Q: What chemical problem does this site on sarcosine oxidase subunit gamma from Ruegeria arenilitoris pose?

A: A binder must satisfy the backbone of an N-terminal strand, where greasy and basic side chains mingle, and a neighboring patch carrying both charges. All structures and outcomes here are computed, not measured.

Q: The target is: MHKLKAITPLGRTEPKTDNFTGLSITENPARALATLTARLGHETACTAQVSAFIGCDLPGPGKSVVGETYGAIWIAPSSWMIEADHTGHELIAQELKPVAGETASVVEQTDAWCRFDITGSAADDLFERLCNVDVRAMNSDTATRTTIHHIGCYLWCRKAGFEYSVLGPRSSAGSLHHALVEVAQAVCPV

The starting minibinder is: VKKILSPSNPSPEDGEETYTDDDYIYFYTADPDDPSRRILAKRRKDDPDAPPQRATRQYIVEN

The two are predicted to dock like this:
Amino acid sequence: MHKLKAITPLGRTEPKTDNFTGLSITENPARALATLTARLGHETACTAQVSAFIGCDLPGPGKSVVGETYGAIWIAPSSWMIEADHTGHELIAQELKPVAGETASVVEQTDAWCRFDITGSAADDLFERLCNVDVRAMNSDTATRTTIHHIGCYLWCRKAGFEYSVLGPRSSAGSLHHALVEVAQAVCPV
Amino acid sequence: VKKILSPSNPSPEDGEETYTDDDYIYFYTADPDDPSRRILAKRRKDDPDAPPQRATRQYIVEN
């Protein structure tokens, strides 16, 4: 009798949460992910069709959007990461493929990434020690690629000064989590 | 040390065994987009006529 239990990128059966004075770091394994890349010459059609389906406009360079059901971040020219709650949207790539049709490629990404949500007033102090992005200058609903301890990841500013998400390779989840917690312990002494 | 099932790039050693949770039966099958590759698929226990779907998470096998 071989029963399965889902595990997070950190290898846990429950998401990890780390709390500090003025800061919370929460593993978020609850999002479904797909990349959307418009084909050359079909960028306008792709953007129109997909934006209508997800109920919000696909963002421009360095921007993000959070709609009622779907979110999106711009990751490269004509390319986005689309995300939604895993419950109900586990097959997000299969949802997007018929909408995009021949205008884009859609690639399933849920298992390729880990995500950590960082909230609290100490978030600026945390990221100042971790990466070269000036997070104090980031606006709400932006996202940029950066490096944390040599791990290429996306830093998503959901609410400036308070709410951020880090999206990194699933295989680096342990190293990325260790880097976040180690710096949080230093900038948020109990 | 527990066995881990991955939705992509599964080990060739993941044979013809099936696995289960409360709602699904899981198995490795050919990737419909690339038949030279295998994926972890699942089907609902309560709908045997439904086509299998891709699993999108990693799992640990419990004894």

Does the first step, R57M, improve binding?

A: No, it is predicted to be on par. The binder's loop residue Arg57 hydrogen-bonds to target His86 and the Pro29 backbone. Methionine gives up those bonds but lies against Ala6 and His86, which may compensate.

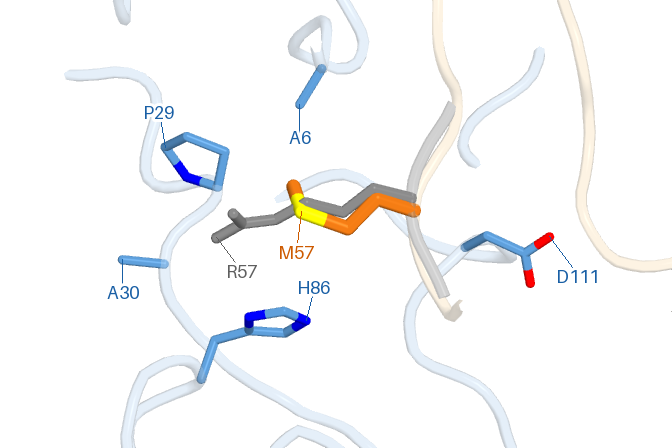
R57M near target Ala6, Pro29 and His86, with the old side chain gray, the new orange and target residues blue. Only one of the repeated predictions is pictured each time, with dashes for its possible hydrogen bonds; the discussion ignores those that don't recur across predictions.

Q: How do I4V and D33E rate together?

A: Neutral, by prediction. In the binder's first strand, the smaller Val4 still reaches target Ile7, while loop residue Glu33 preserves the salt bridge to target Lys97.

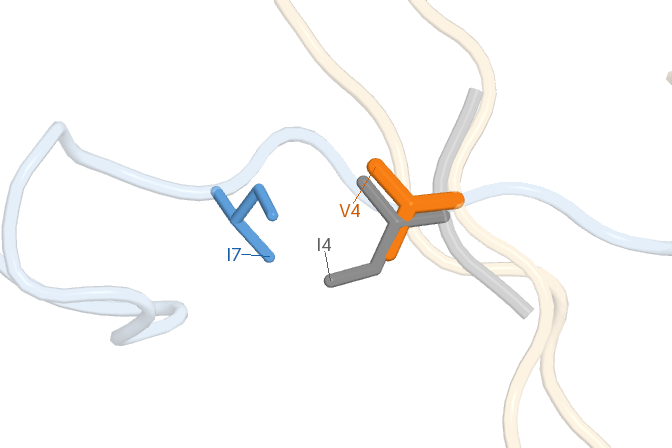
I4V beside target Ile7.

Q: What should T20E with E62V do?

A: Probably strengthen engagement, so the pair enters the working design. Both loop positions keep their backbone bonds to the target's N-terminal stretch. Glu20 adds packing on target Met1 and Lys3, and Val62 shifts from Lys5 to Lys3. Either mutation could be responsible.

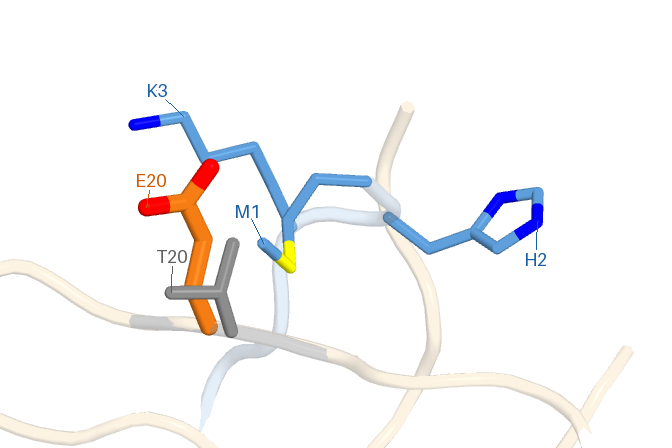
T20E beside target Met1, His2 and Lys3.

Q: Does T56R with V62F outperform that design?

A: No, it is predicted to fall far short. The binder's Thr56, in a loop, hydrogen-bonds to target His86 and Glu90 and nestles against Thr110; arginine only rests on Glu108. Phe62 adds contact with target Leu4, but the binder's Leu5 and Val61 lose theirs.

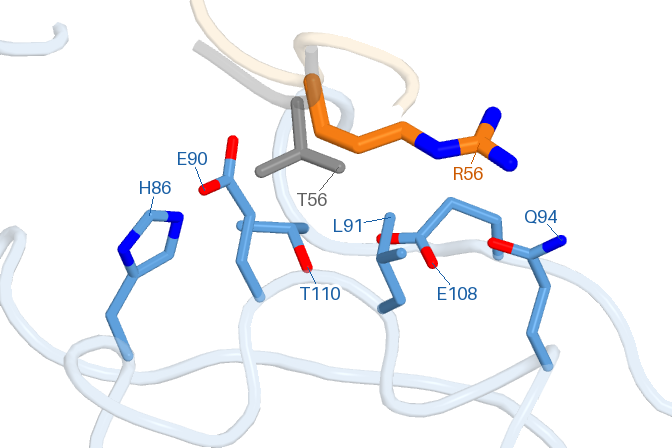
T56R among target His86, Glu90, Glu108 and Thr110.

Q: How would you rate E20A?

A: Harmful, the predictions say. Alanine keeps the backbone bonds but no longer reaches target Lys3. An acid may suit that basic neighbor, although no salt bridge appears.

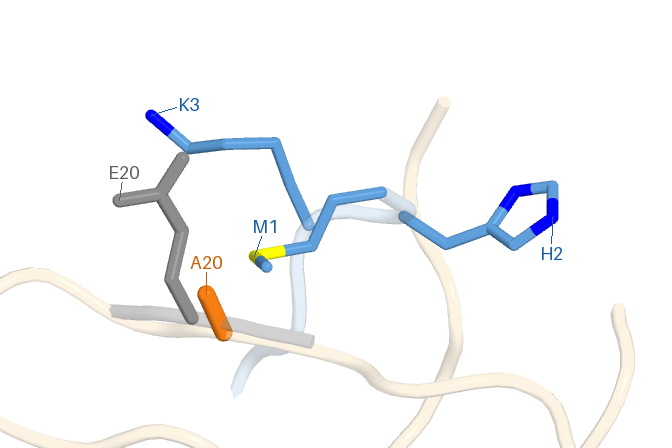
E20A beside target Met1, His2 and Lys3.

Q: What follows from Y26K with Q58P?

A: Probably much weaker engagement. Lys26, in the binder's second strand, still touches target Leu4, but without an aromatic face. Pro58 retains the backbone bond to target Ile7, loses glutamine's hydrogen bond to Arg170 and may constrain the loop. Their effects cannot be separated.

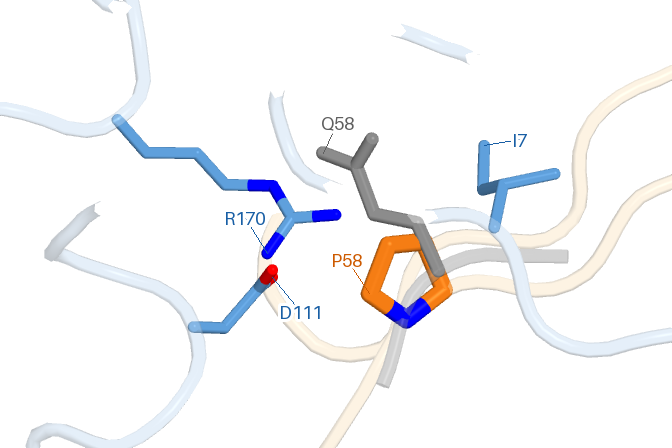
Q58P near target Ile7, Asp111 and Arg170.

Q: Does V62F alone beat the working design?

A: No, predicted binding is similar. The ring lies against target Lys3 and Lys5, and the binder's Leu5 and Val61 again leave target Leu4. Since this is tolerated, T56R probably drove the earlier pair's large drop.

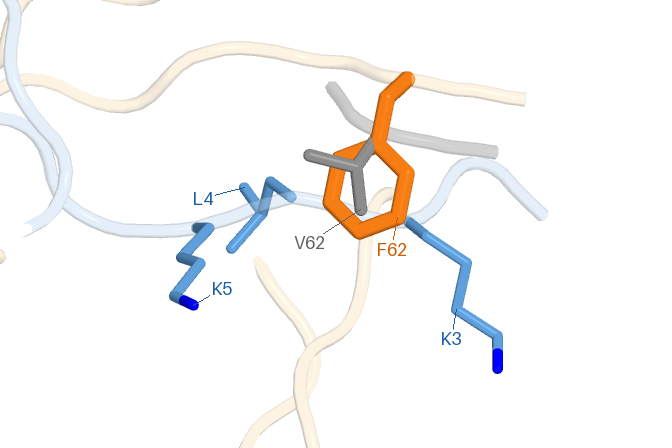
V62F beside target Lys3, Leu4 and Lys5.

Q: What is your rating of Q58R?

A: Predicted to be beneficial, and it joins the working design. Arginine keeps the backbone bond to target Ile7 and trades the hydrogen bond to Arg170 for a salt bridge with Asp111. That pairing apparently outweighs the like charge of Arg170 nearby.

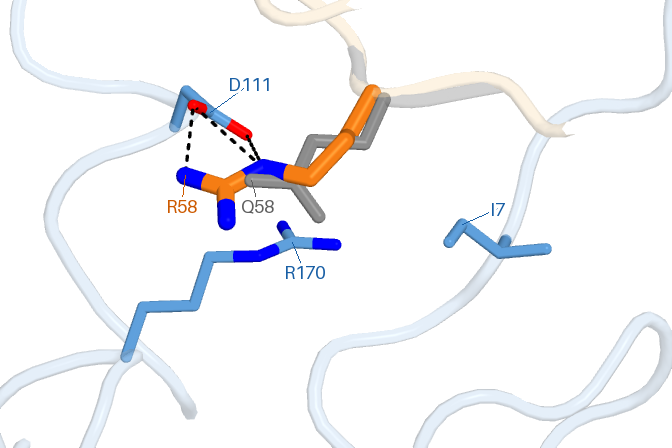
Q58R near target Ile7, Asp111 and Arg170.

Q: What consequence do you expect from K42A?

A: Probably weaker engagement. Lys42, in the binder's third strand, forms a salt bridge with target Glu90 that alanine cannot. The binder's Thr56 also shifts its hold on Glu90, and a new hydrogen bond from binder Tyr24 seems insufficient compensation.

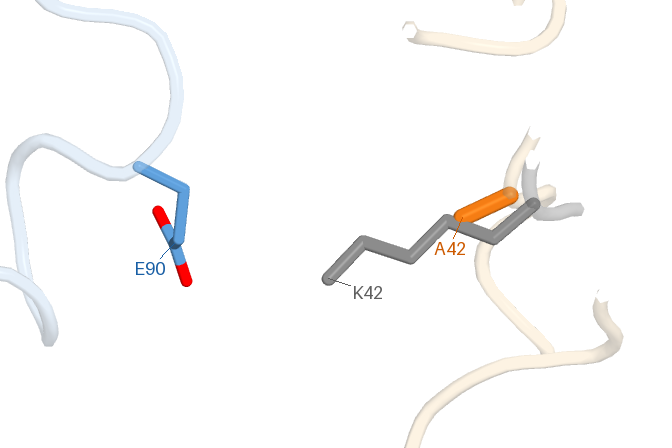
K42A near target Glu90.

Q: Is I4L with I60F an improvement?

A: No, its predicted binding is far poorer. Both binder isoleucines sit in strands and pack against target Ile7. Leucine at position 4 hardly reaches it, while Phe60 keeps its backbone bond and spreads onto target Lys5 and Thr13. A poorer fit around Ile7 is plausible, from either mutation.

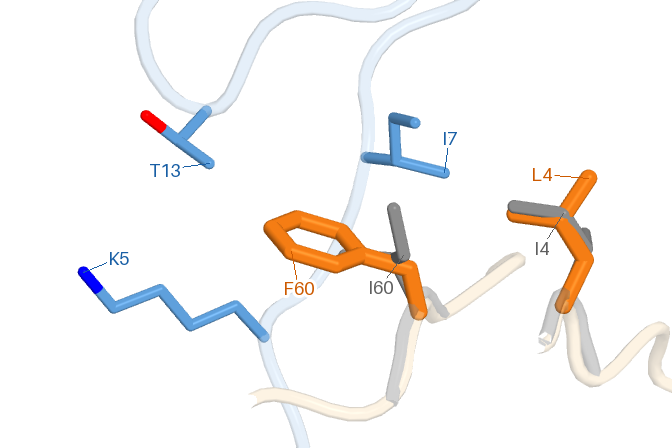
I60F and I4L near target Lys5, Ile7 and Thr13.

Q: How do you judge T56L with I60Q?

A: Harmful in the prediction. Leu56 touches target Leu91 and Glu108 but loses the hydrogen bonds to His86 and Glu90. Gln60 keeps isoleucine's contacts, though it puts a polar group beside target Ile7. The missing hydroxyl is a suspect, but is not isolated.

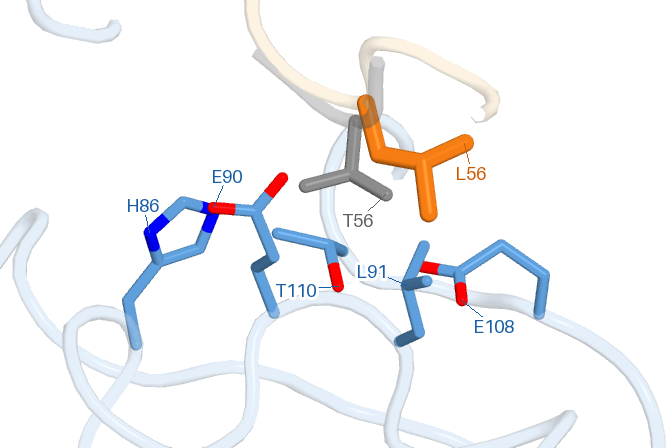
T56L among target His86, Glu90, Leu91 and Glu108.

Q: What would Y19L with Y59E do?

A: Probably weaken engagement greatly. The binder's Tyr19, in a loop, covers target His2 and Leu4; Tyr59, in its fourth strand, covers Leu4, Lys5 and Ala6. The variant has no reliably modelled placement, so lost aromatic cover around Leu4 is only an inference.

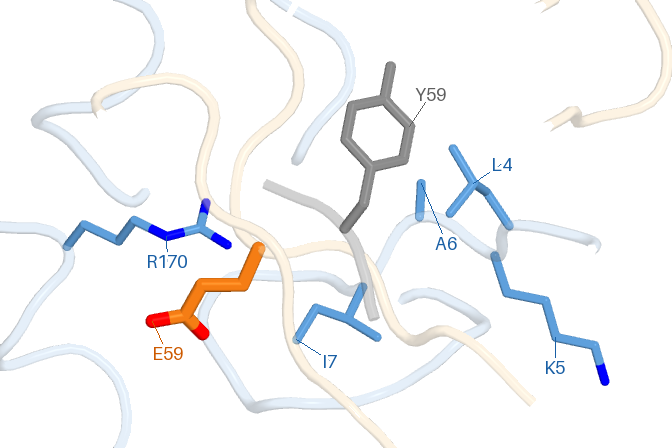
Y59E near target Leu4, Lys5 and Ala6.

Q: Does R58M with I60M come out ahead?

A: No, it is predicted to underperform. Both methionines preserve backbone bonds and packing against target Ile7, but the Asp111 salt bridge disappears. That may be the cost, despite new hydrogen bonds from binder Ser8 to Asp111; Met60 could also contribute.

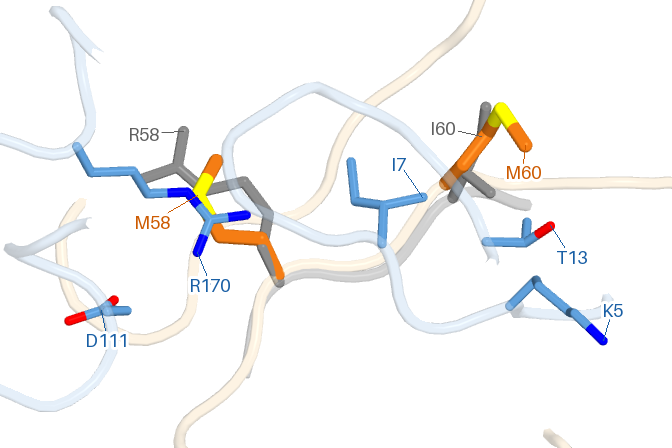
R58M and I60M near target Ile7, Asp111 and Arg170.

Q: How should P7L with R58Q be rated?

A: Harmful, according to the predictions. The binder's Leu7, in a loop, touches target Asp111 as proline did. Gln58 regains its hydrogen bond to target Arg170 but gives up the salt bridge, consistent with the earlier preference for arginine.

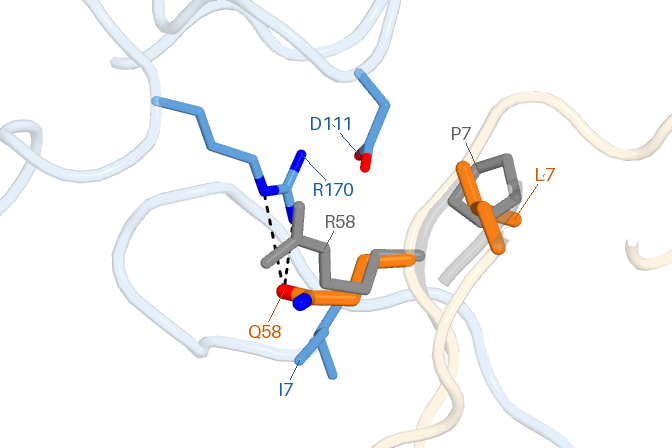
R58Q and P7L near target Ile7, Asp111 and Arg170.

Q: What do you predict for E17Q with E20D?

A: Probably no change in engagement. The binder's loop residue Glu17 only grazes target His2, so has little to lose. Asp20 keeps the charge, the backbone bonds and the contact with target Met1, suggesting the shorter acid suffices.

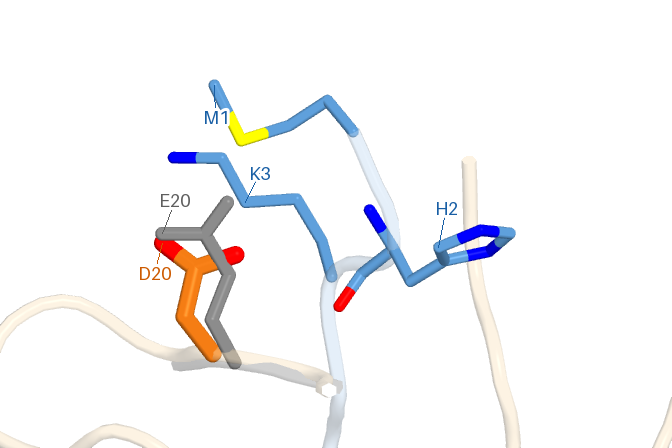
E20D beside target Met1, His2 and Lys3.

Q: Does R57D surpass the working design?

A: No, predicted performance is level. Aspartate loses the bond to the target's Pro29 backbone and merely brushes His86. With methionine also tolerated, this side chain appears to contribute little.

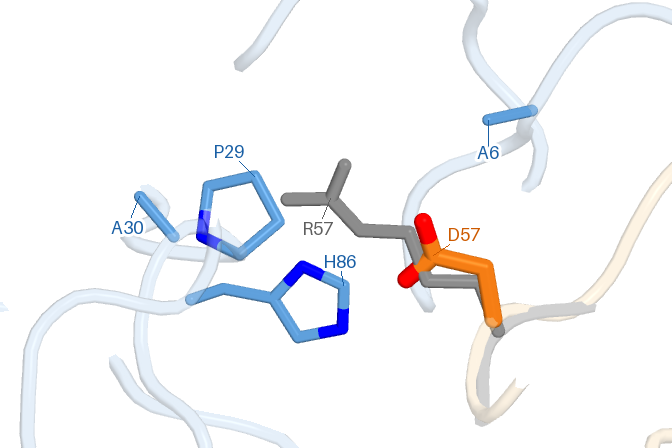
R57D near target Ala6, Pro29 and His86.

Q: Which design is best overall?

A: The one carrying T20E, Q58R and E62V, predicted to bind far better than the start, with a confidently modelled interface.

Its sequence is: VKKILSPSNPSPEDGEETYEDDDYIYFYTADPDDPSRRILAKRRKDDPDAPPQRATRRYIVVN

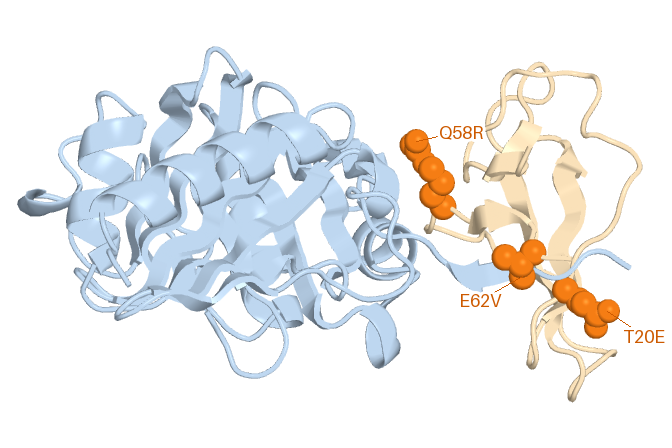
The final complex, with the target pale blue, the binder pale orange and side chains changed from the start as orange spheres.

Q: What does this target want from a binder?

A: The predictions favor backbone pairing with the target's N-terminal stretch through binder positions 20, 58, 60 and 62, with an acid at 20. They favor Arg58 facing target Asp111, Lys42 facing Glu90, and the small, hydrogen-bonding Thr56 beside His86 and Glu90.

On evidence from paired mutations, they also favor keeping binder tyrosines 19, 26 and 59 around target Leu4, and beta-branched side chains at 4 and 60 against target Ile7. Position 57 is permissive, and 62 takes valine or phenylalanine. They argue against alanine at 20 or 42 and, less cleanly, bulk at 56 or proline at 58.